The target is the intracellular sulfur oxidation protein DsrF from Oceanospirillales, possibly a single domain of it.

Target sequence: MASLCILSSHTPYGSTLVRDGIETLLVAASYDLDTALVALGPGILQLLKEQAPDALPGKNTSSMLMALELYGVESVYVCQEDLHEYGLTCEDLLIETKAIARSELAGLLSSFDHVLNF

Starting nanobody, numbered sequentially along the chain: QVQLVESGGGLVQAGGSLRLACIASGRTSSIRRMAWFRQAPGKEREFVAAILRRTGFDYYGESVKGRFTISRDNAKNTVYLQMNRLKPEDTAVYFCAAAVRKSRHRREPEAYDFWGQGTQVTVSS

Folding the sequences together gives this model.
């Protein structure tokens, strides 16, 4: 079975890159691929719990993130160091994630047949 | 065909700890995910924890989060459940389960293809 990782490294504000990555992930998961999301740097912001109406692009993105498990996305990772730089923990995030050390990212990414950066 | 054997159940006082193990045999390379469920008398089977075989991504039921830890040893085809700060409410038969297929409802028993016979955990007050 082929595997795909979506690497999300861009801010959710002011562009559609984050949404495009989530949509690609959902489509891939619907086709029985082993799928994961890895959020780095500003890409982590897409995962914040909705606390202010203007913090993230509309409820559509939040709804799509909440649907990841339903579509069979198996894992969501966040860079531990980047999470820490924002002063966040996994408990601050909208969905269940696993923090991974930056030093382990290359090994994780190389374990997937395909990695797409958004 | 996958066969699962649990061990490590027993009687423990509240506040204590217990470690369960589940050894998989057969077509273990086909396993995508292993999980623990539990069932108290008169209740439905409750999701406890799961771990992905390939990546080690783990997740937990709300009632055990922060107290229980699932881990794996792929070389031994074994998963473990470390149960800390046990409460009388944790008393149940604990079942190991394995999924060989992708599932949309990975916290539901229907998402799992193979099951162990269960091991009793009893937490006394």
């Amino acid at each position: 079975m082929a595997s795909l990782c979506i690497l999300s490294s861009h801010t959710p504000y002011g562009s559609t890159l984050v949404r495009d990555g989530i949509e690609t992930l959902l489509v891939a998961a619907s086709y029985d691929l082993d799928t994961a999301l890895v959020a780095l740097g500003p890409g982590i912001l897409q995962l914040l719990k909705e606390q202010a109406p203007d913090a993230l692009p509309g409820k559509n993105t939040s709804s799509m993130l909440m649907a990841l498990e339903l579509y069979g996305v198996e894992s969501v990772y966040v860079c531990q160091e980047d999470l820490h730089e924002y002063g966040l923990t996994c408990e601050d995030l909208l969905i269940e994630t696993k923090a991974i050390a930056r030093s382990e990212l290359a090994g994780l990414l190389s374990s997937f047949d395909h990695v797409l950066n958004f | 065909q996958v066969q699962l054997v649990e061990s490590g159940g027993g009687l423990v006082q509240a506040g204590g700890s217990l470690r369960l193990a589940c050894i998989a045999s057969g077509r273990t390379s086909s396993i995508r995910r292993m999980a623990w469920f539990r069932q108290a008398p008169g209740k439905e089977r409750e999701f406890v924890a799961a771990i992905l075989r390939r990546t080690g991504f783990d997740y937990y039921g709300e009632s055990v989060k922060g107290r229980f830890t699932i881990s794996r040893d792929n070389a031994k085809n074994t998963v473990y459940l470390q149960m800390n700060r046990l409460k009388p409410e944790d008393t149940a038969v604990y079942f190991c389960a394995a999924a060989v297929r992708k599932s949309r409802h990975r916290r539901e028993p229907e998402a799992y293809d193979f099951w162990g016979q269960g091991t009793q955990v009893t937490v006394s007050s």

All structures and binding effects described here are predicted by computation, and none has been measured in a laboratory.

Q: How does p.Arg104Tyr + p.His106 in place of arginine (p.Arg106His) compare with the starting nanobody?

A: It underperforms in silico and is dropped. In the binder's CDR3, Arg104 rests against target Leu70, while Arg106 forms a salt bridge with target Glu69 and a hydrogen bond to the Glu74 backbone. The mutant cannot be placed reliably. Losing positive charge beside an acidic surface may be the cause, though either substitution could be responsible.

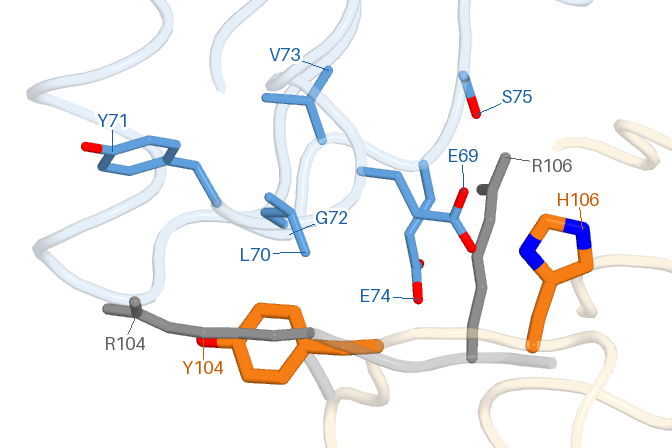
Binder p.Arg104Tyr + p.Arg106His near target Glu69, Leu70 and Glu74, with old side chains gray, new ones orange and target residues blue. Dashes in these pictures mark polar contacts in a single prediction; the discussion ignores those that don't recur across predictions.

Q: What does p.Asp58Gln + p.Arg104Phe do?

A: The pair is predicted to destabilize the complex and is set aside. Binder Asp58, in CDR2, pairs with target Lys98, a salt bridge that neutral glutamine cannot make, and phenylalanine puts a rigid ring where Arg104 meets target Leu70. No dependable binding mode emerges to separate their effects.

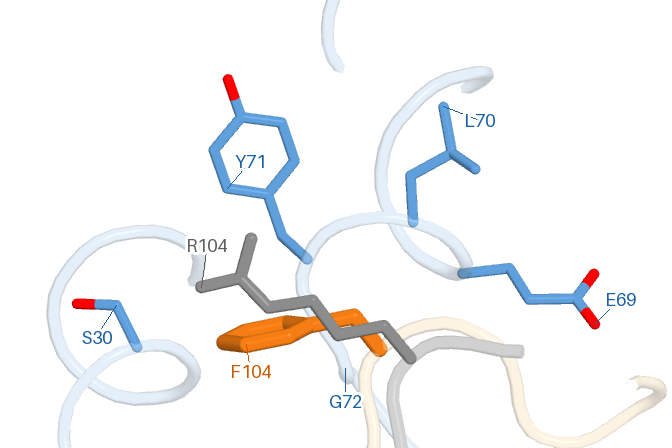
Binder p.Arg104Phe beside target Glu69, Leu70 and Tyr71.

Q: How does p.Tyr59Gln + p.Lys102Trp fare?

A: It underperforms badly in silico and is discarded. Binder Tyr59 only grazes target Glu96, whereas Lys102 hydrogen-bonds to the target backbone at Ala29 and Leu33 and lies against Asp32 and Gly72. Tryptophan may be too bulky between these loops, but the mutant's placement is uncertain and glutamine may contribute.

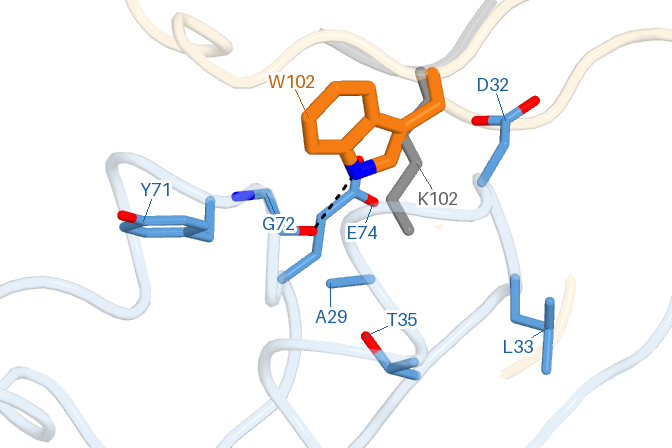
Binder p.Lys102Trp among target Ala29, Asp32, Leu33 and Gly72.

Q: What about p.His105Phe?

A: It performs about the same in silico and is not kept. Histidine at this CDR3 position brushes target Leu70; phenylalanine packs against it, and binder Arg106 gains a hydrogen bond to the target's Val73 backbone. A nonpolar ring suits leucine, yet the added contacts bring no clear predicted benefit.

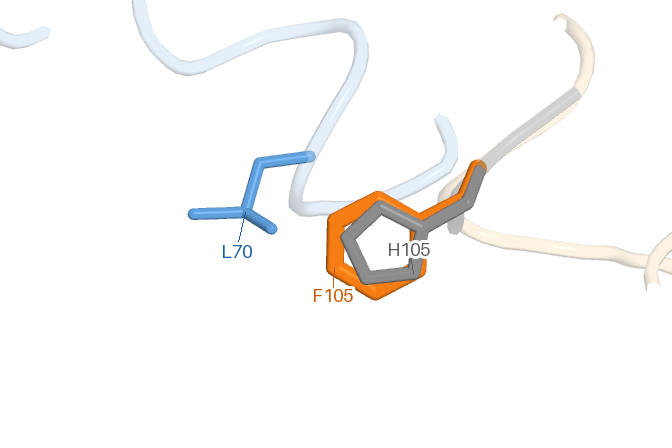
Binder p.His105Phe next to target Leu70.

Q: What follows from p.Phe57Tyr?

A: It is predicted to stabilize the complex greatly and becomes the best design so far. Phe57, in CDR2, lies across target Ser75, Val76, Tyr77, Thr97 and Lys98. Tyrosine keeps this packing, apart from Thr97, and adds a hydrogen bond to the Val76 backbone. A ring that also satisfies a polar group on the strand probably explains the gain, which comes even though binder Arg54 leaves target Phe112 and binder Thr55 loses its hydrogen bond to target Tyr77.

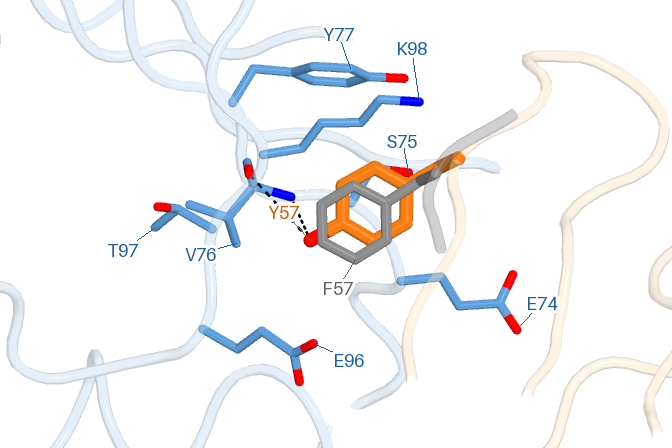
Binder p.Phe57Tyr against target Ser75, Val76, Tyr77 and Lys98.

Q: With Tyr57 in place, how does p.Thr55Ser + p.Tyr57Gln perform?

A: It falls far short of the best design so far in silico and is dropped. Binder Thr55 now hardly reaches target Tyr77, so losing the broad ring at 57 seems the likelier cause: glutamine can hydrogen-bond but covers less of the strand. The mutant has no trustworthy placement to confirm this.

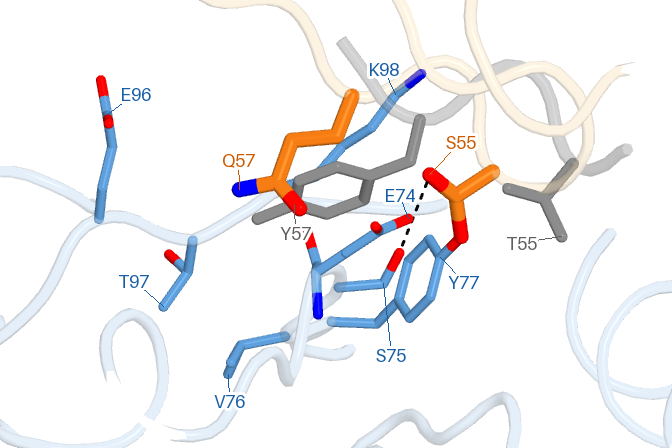
Binder p.Thr55Ser + p.Tyr57Gln near target Ser75, Val76, Tyr77 and Lys98.

Q: What is the effect of p.Ala111Gly?

A: Predicted stability is essentially unchanged, and alanine stays. Neither residue at this CDR3 position makes lasting contact with the target.

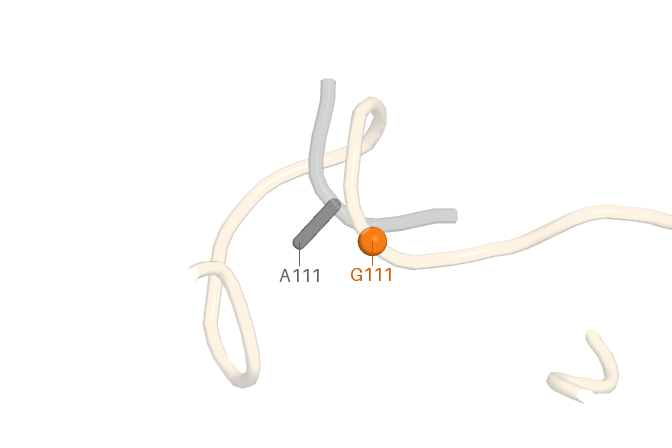
Binder p.Ala111Gly, with no target residue close enough to be drawn.

Q: Where does p.Tyr57Trp + p.Arg104Leu land?

A: It roughly ties with the best design so far in silico and is not adopted. Trp57 trades the hydrogen bond to target Val76 for bonds to Glu74 and Tyr77 and spreads onto Glu96 and Thr97. Leu104 only skims the target, giving up arginine's packing and backbone hydrogen bond at Leu70. Binder Arg54 gains contacts with target Ser3 and Asp34, while binder Gly56, Arg106 and Arg107 lose polar ones. Gains and losses may cancel.

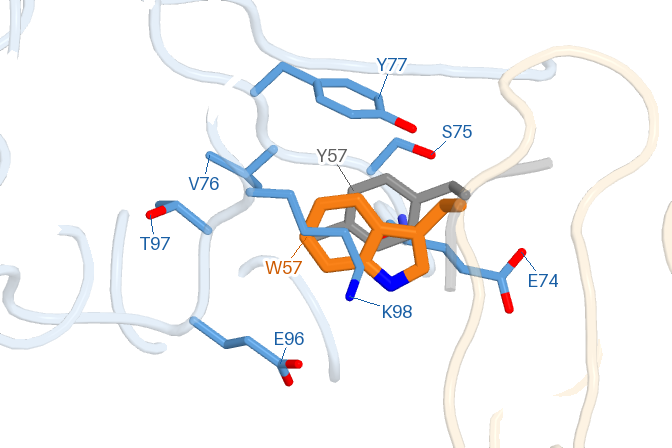
Binder p.Tyr57Trp over target Glu74 to Tyr77 and Glu96 to Lys98.

Q: And p.Gly56Asn + p.Arg104Thr?

A: The prediction barely moves, so neither is retained. Asn56 preserves the hydrogen bond from the binder's backbone to target Lys98, which needs no particular side chain. Thr104 still packs against target Leu70 but loses the hydrogen bond to its backbone, suggesting that arginine is dispensable here.

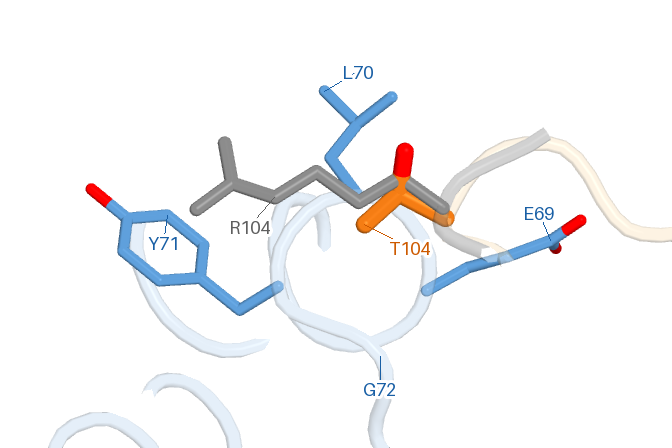
Binder p.Arg104Thr beside target Glu69, Leu70 and Tyr71.

Q: What happens with p.Arg32His + p.Arg54Tyr?

A: The pair is predicted to destabilize the complex severely and is rejected. Binder Arg32, in CDR1, touches target Met1 and forms a salt bridge with Glu74. Binder Arg54, in CDR2, pairs with target Asp34 and hydrogen-bonds to the Ser111 backbone. Neither replacement offers arginine's reach and steady positive charge, which may be why no convincing complex results.

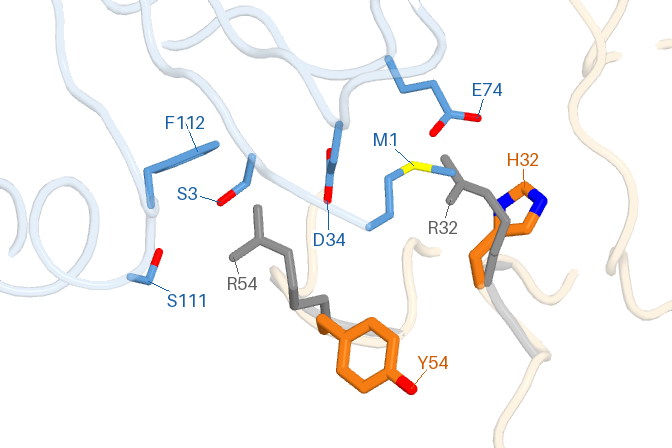
Binder p.Arg32His + p.Arg54Tyr laid onto the earlier design's pose, near target Met1, Asp34, Glu74 and Ser111.

Q: How does p.Asp58Glu compare?

A: It comes out about level in silico, and aspartate stays. The longer acid loses the salt bridge to target Lys98, and binder Gly56 and Arg106 lose hydrogen bonds. Perhaps in compensation, binder Arg32 pairs with target Asp32, while binder Tyr59 and Lys102 bond to the target backbone at Glu74 and Gly72, respectively.

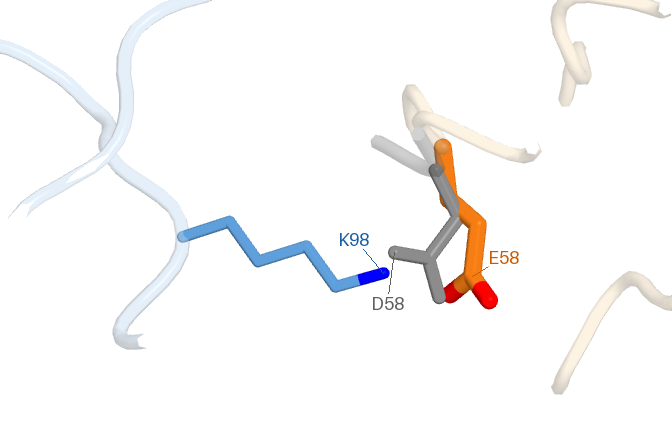
Binder p.Asp58Glu near target Lys98.

Q: What comes of p.Gly56Tyr + p.Tyr57Arg?

A: This mutant underperforms by a wide margin in silico and is discarded. Arginine removes the ring covering the target strand and brings positive charge near target Lys98, while tyrosine adds bulk where the binder's backbone meets that lysine. Either could hurt, and the mutant's position is too uncertain to tell.

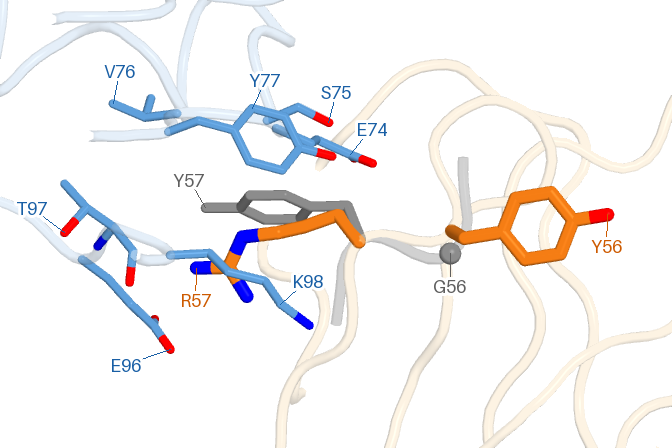
Binder p.Gly56Tyr + p.Tyr57Arg near target Val76, Tyr77 and Lys98.

Q: How does p.Asp58Glu + p.Lys102Gly turn out?

A: It outperforms the best design so far in silico and takes its place. Glu58 again has no steady partner. Gly102 gives up lysine's hydrogen bonds to target Ala29 and Leu33, only grazing Asp32 and Glu74. Binder Arg32 and Tyr59 gain hydrogen bonds to the target backbone at Asp32 and Glu74, though binder Gly56, Arg104 and Arg106 lose contacts and binder Glu62 nears the like-charged target Glu96. Since p.Asp58Glu alone was neutral, glycine probably makes the difference, perhaps by letting CDR3 settle more comfortably.

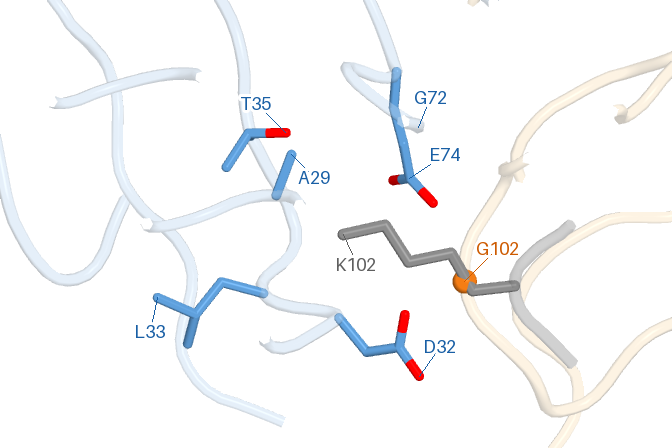
Binder p.Lys102Gly near target Ala29, Asp32, Leu33 and Glu74.

Q: On this new background, what does p.Arg32His + p.Arg104Tyr do?

A: It is predicted to destabilize the complex sharply and is dropped, with no reliable placement. Binder Arg32 had held target Glu74 and the Asp32 backbone, and binder Arg104 had rested on target Tyr71. Each substitution also appeared in an earlier underperforming pair, but neither has been isolated.

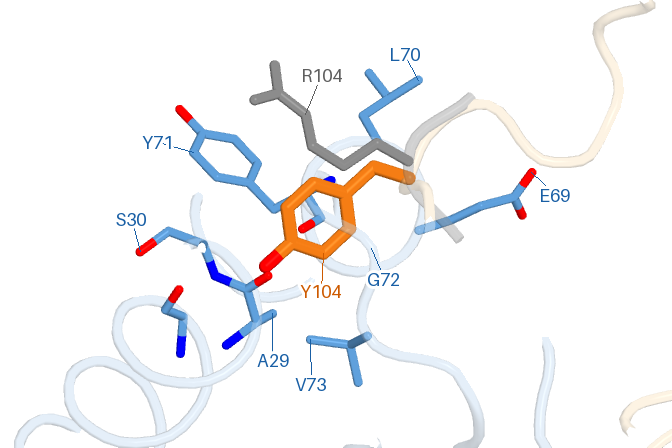
Binder p.Arg104Tyr laid onto the earlier design's pose, near target Leu70 and Tyr71.

Q: What about p.Gly102Arg?

A: It underperforms heavily in silico, so glycine stays. Where glycine hardly met the target, arginine forms a salt bridge with Asp32 and hydrogen bonds to the Ala29 and Gly72 backbones. However, binder Arg32 loses its bond to target Asp32, and binder Ser103 lifts off target Gly72. A long side chain may crowd its neighbours at a cost exceeding its own contacts.

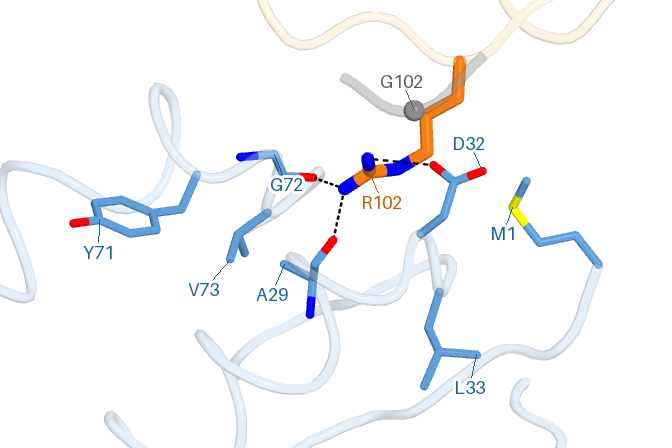
Binder p.Gly102Arg among target Ala29, Asp32 and Gly72.

Q: What results from p.Ser103Ala + p.Ala111Gly?

A: The pair is predicted to stabilize the complex and is carried forward. Ala103 keeps serine's packing against target Gly72 and Glu74 but loses its hydrogen bond to Glu74, while Gly111 remains out of contact. Because p.Ala111Gly was neutral earlier, alanine is the likelier contributor, though the contacts do not explain the gain.

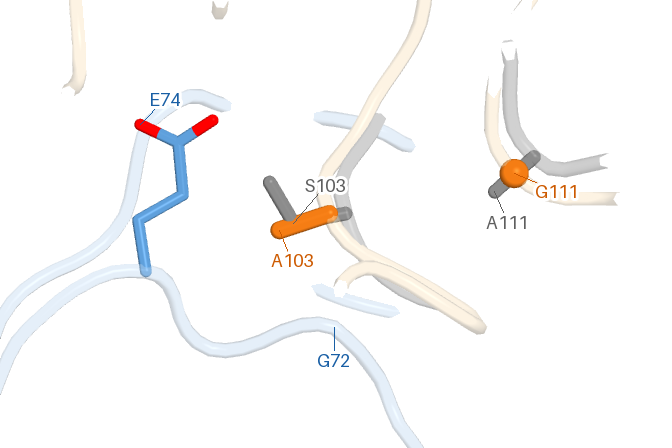
Binder p.Ser103Ala + p.Ala111Gly, with target Gly72 and Glu74.

The best design overall carries p.Phe57Tyr + p.Asp58Glu + p.Lys102Gly + p.Ser103Ala + p.Ala111Gly. It far outperforms the starting nanobody in silico, with a confidently predicted interface.

Final sequence: QVQLVESGGGLVQAGGSLRLACIASGRTSSIRRMAWFRQAPGKEREFVAAILRRTGYEYYGESVKGRFTISRDNAKNTVYLQMNRLKPEDTAVYFCAAAVRGARHRREPEGYDFWGQGTQVTVSS

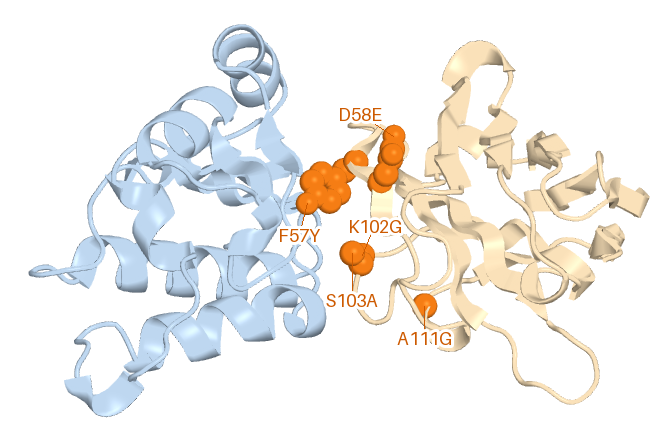
The whole final complex, with the target pale blue, the binder pale orange and side chains that differ from the start as orange spheres.

Q: What does this target want from a binder?

A: The predictions favor an aromatic ring at binder position 57, covering target Ser75 to Tyr77 and Lys98, with tyrosine's backbone hydrogen bond preferred over plain phenylalanine. They also favor positive charges facing the target's acids: binder Arg32 with Glu74, Arg54 with Asp34, Arg106 with Glu69, Arg107 with Glu69 and Glu96, and framework Lys65 with Glu96. Binder Leu52 and Tyr59 add packing and a backbone hydrogen bond at target Glu74. Beside the target's Gly72 loop, small residues do best, namely glycine at binder 102 and probably alanine at 103.

The models argue most directly against a large side chain at 102, even one that adds contacts. Replacing binder Arg32, Arg54 or Arg106, removing the ring at 57, or adding one at 104 also looks unfavorable, although those changes were only seen in pairs.